Substitutions in a nanobody against a DUF35 domain-containing protein

The target was a DUF35 domain-containing protein from Pseudomonadota.

Target sequence: MSNDQAPKDYRESLIHLEYQYTAGSATTTFLNQVKEGRLVGQACPKCQAVYVPPRGSCPRDGIATTIEVPLTDKGCIESFTVVHIPIPGNPIVPPYVCAMVRLDKANISFLHLIQGVEIDNIRIGMRIQAVWKPKEEWTHSLENIKWFAPIDEPDIDVSTLRFQAS

Starting nanobody (numbered sequentially, not by an antibody scheme): QVQLQESGGGLVQAGGSLRLSCAASGSISSKYNMTWYRQAPGKQREWVATMTSRGKLDYASSVEGRFTLSRDNAKNTVYLQMNSLKPEDTAVYYCNLWSYEDNYWGQGTQVTVSS

Every structure and outcome here was computed, and none was measured.

Mutant 1. With the parent sequence as the baseline, T50G sharply lowered predicted affinity for the target. Binder T50, in CDR2, had rested against target P45 and formed a hydrogen bond to its backbone. Glycine has no side chain to do either job, and the mutant could not be placed on the target with confidence. The loss of bulk beside P45, added backbone flexibility, or both may have been responsible. T50 was kept.

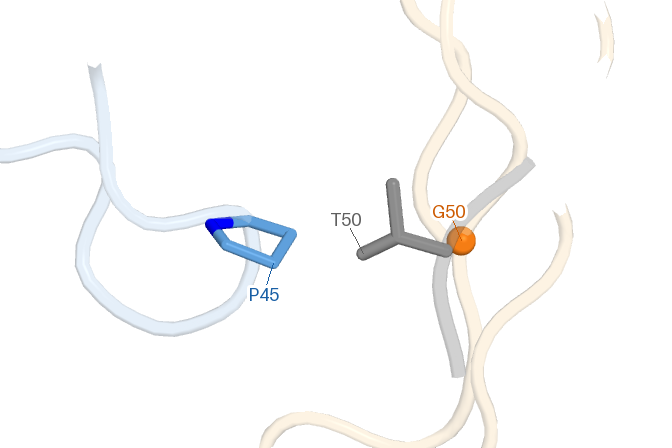
T50G near target P45, with the old side chain in gray, the new residue in orange and the target in blue. These views use one predicted model apiece and draw its polar contacts as dashes; some don't hold up in repeat predictions, and the text doesn't count them.

Mutant 2. The N96R mutant's affinity was estimated to be far lower than that of the parent sequence. Binder N96, in CDR3, had been hydrogen-bonded to target Q48, a strand residue also engaged by binder Y37, W98 and N103. No reliable binding pose emerged with arginine. It can donate hydrogen bonds, but it is much longer than asparagine and probably did not fit among these neighbors. N96 stayed.

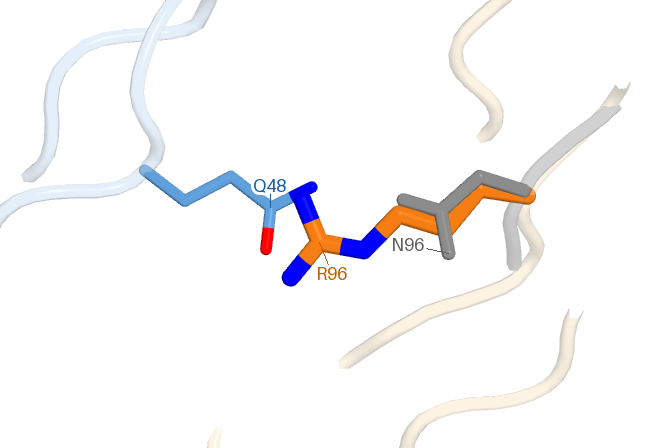
N96R laid onto the parent's pose, with target Q48.

Mutant 3. Given N33F, the binder was expected to bind the target much more weakly. N33, in the binder's CDR1, had lain against target I67. An aromatic ring might seem a good partner for isoleucine, yet the modelled complex lost any well-defined arrangement. The position may have needed the particular shape or polarity of asparagine more than extra hydrophobic surface. The substitution was dropped.

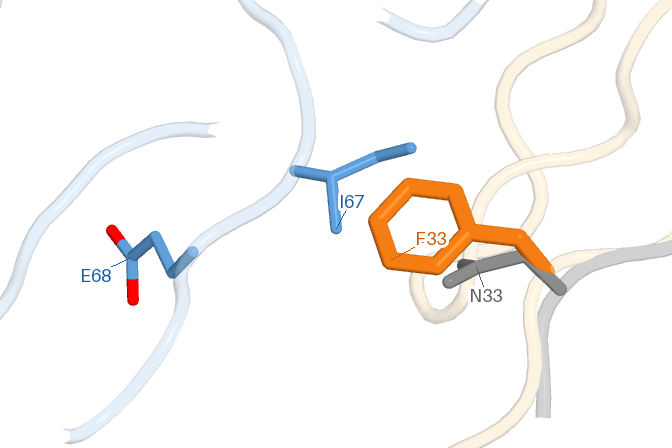
N33F laid onto the parent's pose, with target I67 and E68.

Mutant 4. Relative to the parent sequence, T50V left predicted affinity at about baseline. Valine resembles threonine in shape but has no hydroxyl, and this CDR2 residue gave up its contacts with target P45 for one with I67. Binder Y37 moved its backbone hydrogen bond from target K46 to P45 while still touching K46, and binder Y100 reached target K105. Meanwhile binder N33 left I67, and binder W47 lost its hydrogen bond to P45. The gains and losses appeared to cancel. Together with T50G, this suggested that a small branched side chain mattered more than the hydroxyl. The parent was retained.

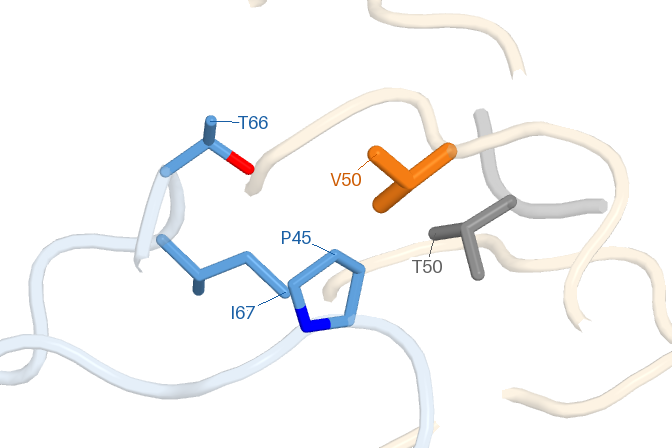
T50V with target P45, T66 and I67.

Mutant 5. Affinity for the D102P mutant was estimated to be lower than the parent's. This CDR3 position had no stable contact with the target as either aspartate or proline, so the contacts did not explain the result. Proline restricts the backbone and may have distorted the loop that presented binder Y100 and N103. D102 was kept.

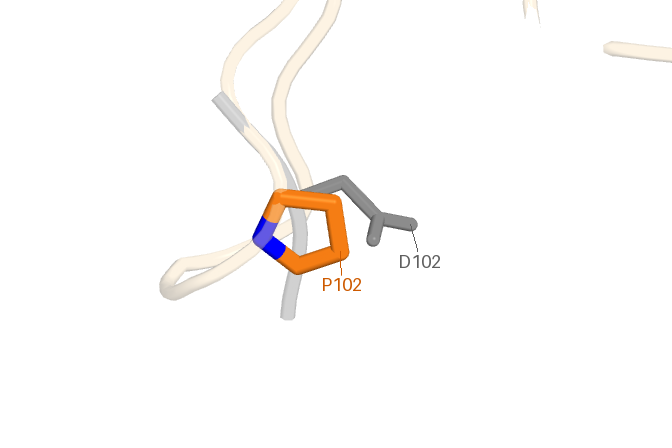
D102P, with no target residue near enough to be drawn.

Mutant 6. With N33S, the binder was predicted to bind far worse. Serine kept this CDR1 position small and polar, but it is shorter than the asparagine that had reached target I67, and no dependable pose was found. A smaller residue had now fared as poorly as a larger one, so crowding alone could not account for the sensitivity of this position. The parent was unchanged.

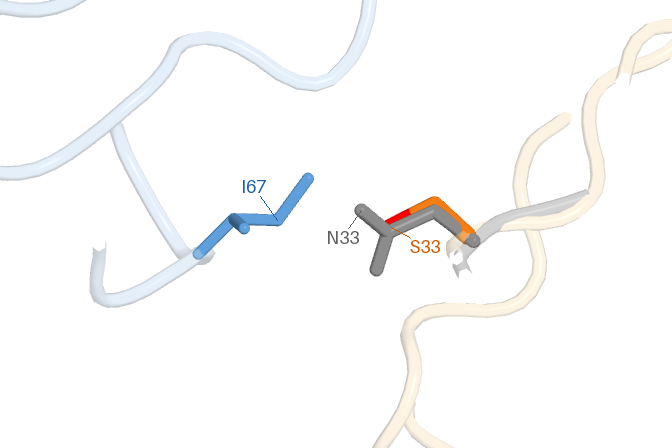
N33S laid onto the parent's pose, with target I67.

Mutant 7. Against the parent baseline, Y32D lowered computed affinity. Neither residue at this CDR1 position made lasting contact with the target, but the binder shifted as a whole. Binder W47 and T50 lost their hydrogen bonds to the backbone of target P45, and binder Y37 switched from the backbone of K46 to that of P45. Binder N33 gained a hydrogen bond to the backbone of target E68, and binder T52 met target T66, evidently without making up the loss. The tyrosine may have supported the binding loops indirectly, and it was retained.

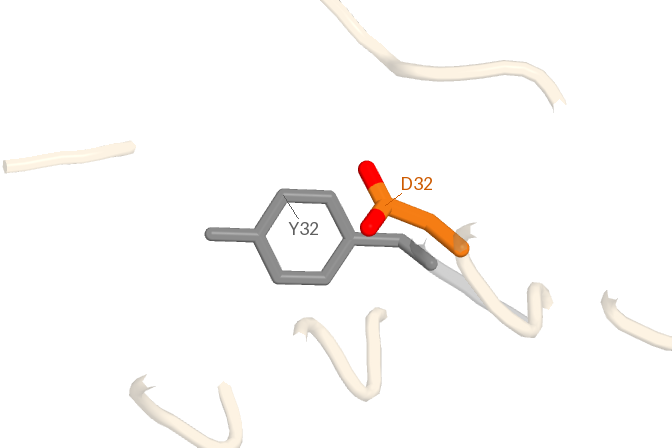
Y32D with the parent binder laid onto the new pose and no target residue close enough to be drawn.

Mutant 8. The E101A mutant's estimated affinity was close to that of the parent sequence. Binder E101, in CDR3, had only grazed target K105, and alanine made no persistent contact. Although glutamate and lysine carry opposite charges, their marginal encounter seemed to contribute little. The substitution was not carried forward.

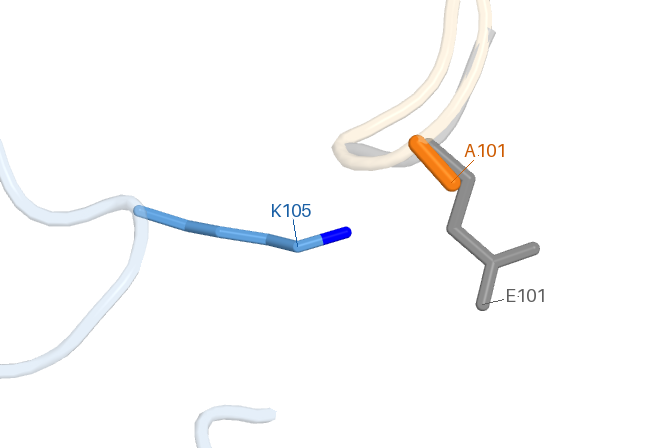
E101A with target K105.

Mutant 9. A binder carrying N33P was expected to bind much less well. The CDR1 asparagine that had touched target I67 was replaced by a ring that constrains the backbone and removes its NH donor. The mutant's placement on the target was uncertain. Backbone strain was possible, although the loss of asparagine itself was the feature shared with N33F and N33S. N33 remained.

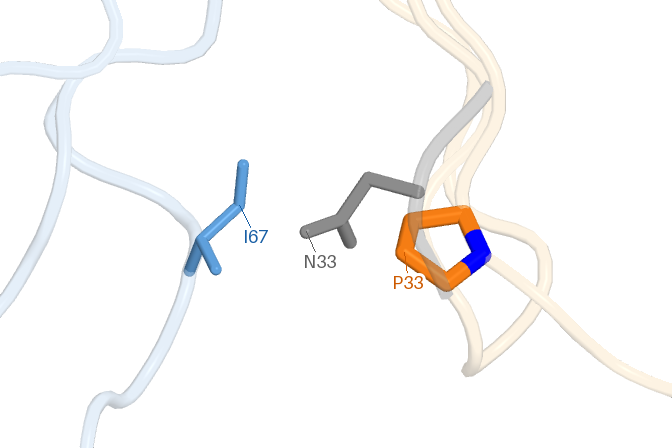
N33P laid onto the parent's pose, with target I67.

Mutant 10. Compared with the parent sequence, N33L greatly reduced predicted affinity. Leucine is close to asparagine in outline and would ordinarily suit a neighbor such as target I67, but again no convincing complex formed. This pointed to a role for the asparagine amide, perhaps in organizing CDR1, which the contact with I67 did not reveal. The parent stood.

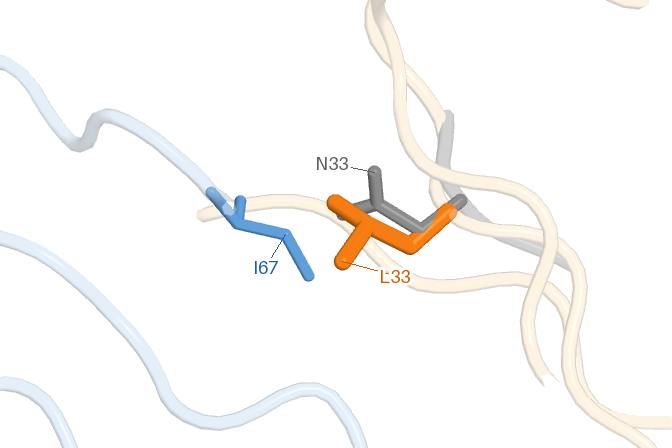
N33L laid onto the parent's pose, with target I67.

Mutant 11. The affinity of the Y100V mutant was estimated to be higher than that of the parent sequence. Binder Y100, in CDR3, had packed against target V69 and P70. Valine held on to V69, released P70 and picked up target K105. A compact hydrophobic group may have fitted better than a large ring between V69 and the lysine, whose side chain is largely hydrocarbon. Y100V became part of the parent sequence.

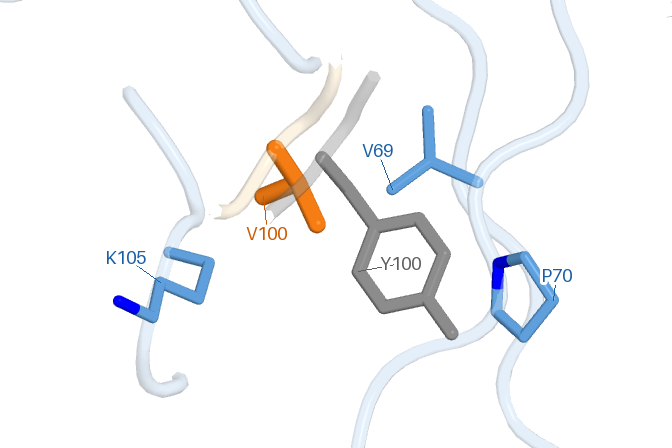
Y100V with target V69, P70 and K105.

Mutant 12. Given N96Y, the new parent was predicted to bind the target far more weakly. Tyrosine at this CDR3 position still touched target Q48, but the hydrogen bond made by asparagine was gone, and binder N103 also lost its hydrogen bond to Q48. As with arginine, a large side chain seemed incompatible with the polar network around this glutamine. N96 was kept.

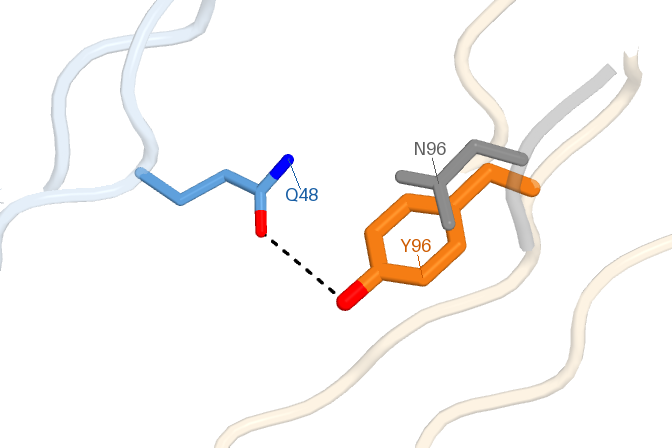
N96Y with target Q48.

Mutant 13. With the parent as the baseline, W98F caused a large drop in predicted affinity. Binder W98, in CDR3, had spanned target Q48 and I67. Phenylalanine preserved the aromatic character, yet the mutant had no trustworthy pose. Its smaller ring probably could not cover the same surface between the two strand residues. The tryptophan stayed.

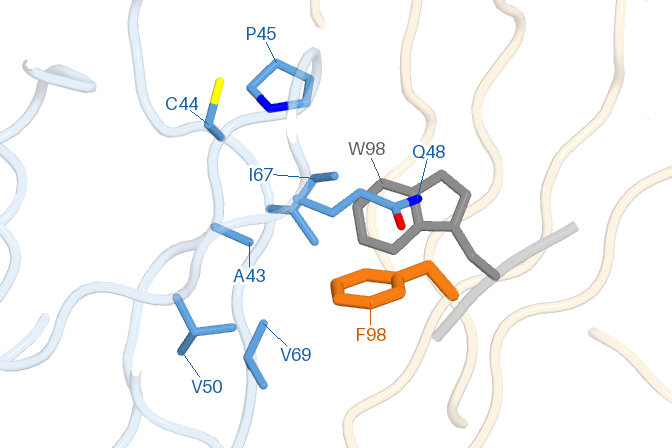
W98F with target A43, C44, P45, Q48, V50, I67 and V69.

Mutant 14. The D58V mutant's affinity was estimated to exceed that of the parent sequence. Binder D58, in CDR2, had contacted target P45 and T66 and was hydrogen-bonded to T66. Valine kept only the P45 contact, while binder W98 regained a contact with target A43 that had been present in the starting design. A nonpolar group beside the proline ring plausibly avoided the cost of partly burying a charge, outweighing the lost hydrogen bond. D58V joined Y100V in the parent sequence.

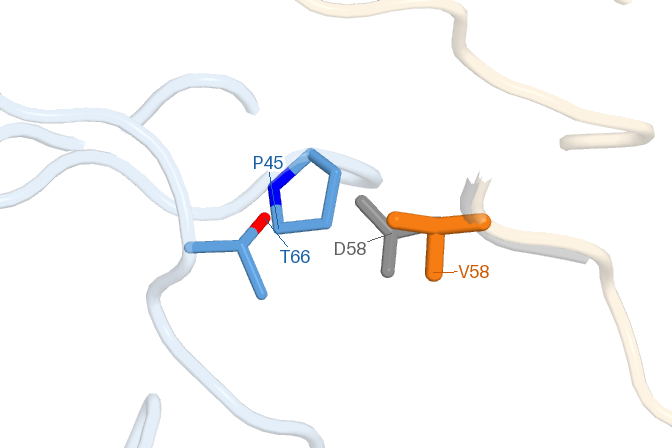
D58V with target P45 and T66.

Mutant 15. With E101D, the binder was expected to bind about as well as before. In this parent, CDR3 residue E101 had no consistent target contact, whereas the shorter aspartate formed a salt bridge with target K105. Exposed ion pairs often give little net benefit because water solvates both partners well, which would also fit the neutral result for E101A. The substitution was not adopted.

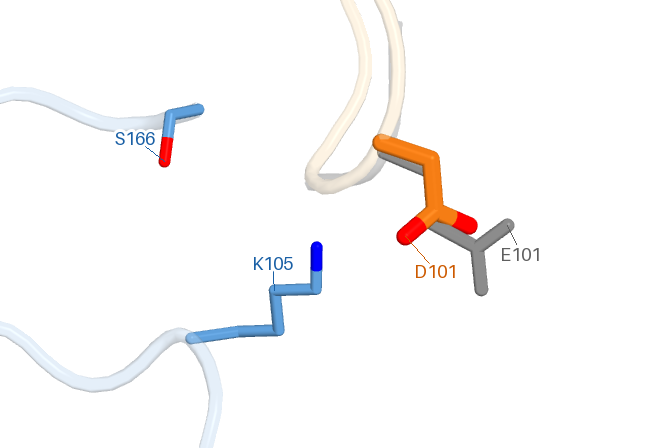
E101D with target K105 and S166.

Mutant 16. Relative to the parent sequence, K56E kept computed affinity near baseline. Binder K56, in CDR2, had leaned against target T66, which glutamate only brushed. Reversing the charge and loosening the contact made little difference, suggesting that this position was peripheral. K56 was retained.

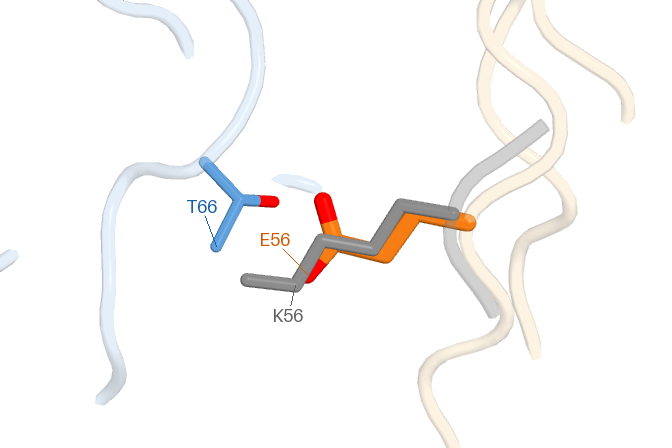
K56E with target T66.

Mutant 17. Estimated affinity for the N103K mutant was similar to the parent's. Binder N103, in CDR3, had formed a hydrogen bond with target Q48, and lysine did the same. Unlike position 96, this position seemed to have room for a longer, charged donor, though it gained nothing from one. The parent was left as it was.

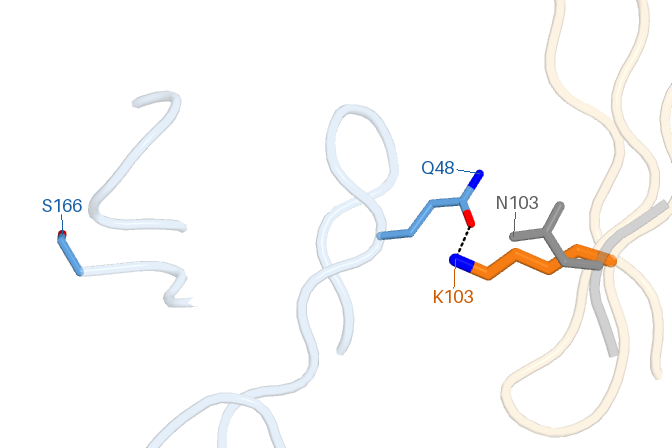
N103K with target Q48 and S166.

The best design carried D58V and Y100V. Its predicted binding was far better than that of the starting nanobody, and its modelled interface was of moderate confidence.

Final sequence: QVQLQESGGGLVQAGGSLRLSCAASGSISSKYNMTWYRQAPGKQREWVATMTSRGKLVYASSVEGRFTLSRDNAKNTVYLQMNSLKPEDTAVYYCNLWSVEDNYWGQGTQVTVSS

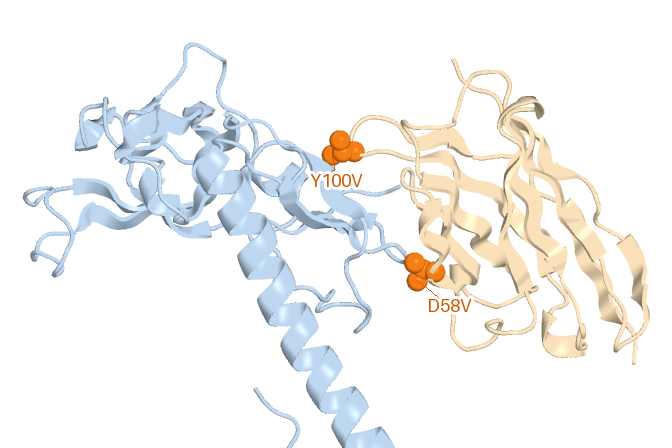
The final complex, with the target in pale blue, the binder in pale orange and the side chains of D58V and Y100V as orange spheres.

The predictions favored a binder that gripped target Q48, I67 and the P45–K46 loop. Q48 took hydrogen bonds from binder Y37, N96 and N103, with the compact asparagine preferred at 96 and either asparagine or lysine accepted at 103. Binder W98 covered target A43, Q48 and I67, and asparagine beside I67 outperformed every alternative tried at binder position 33. Framework Y37 and W47 bonded to the backbone of the P45–K46 loop and binder T52 touched I67, although none of these was tested by substitution. Small branched side chains suited the other key binder positions: threonine or valine at 50, valine at 58 against target P45, and valine at 100 against target V69 and K105.

Charge changes at binder positions 56, 101 and 103 offered no predicted advantage, even when they produced a salt bridge. The models argued against replacing binder N33, enlarging N96, shrinking W98 or removing the side chain at 50. They also disfavored Y32D and D102P, at binder positions that made no steady contact with the target but may have helped shape the loops that did.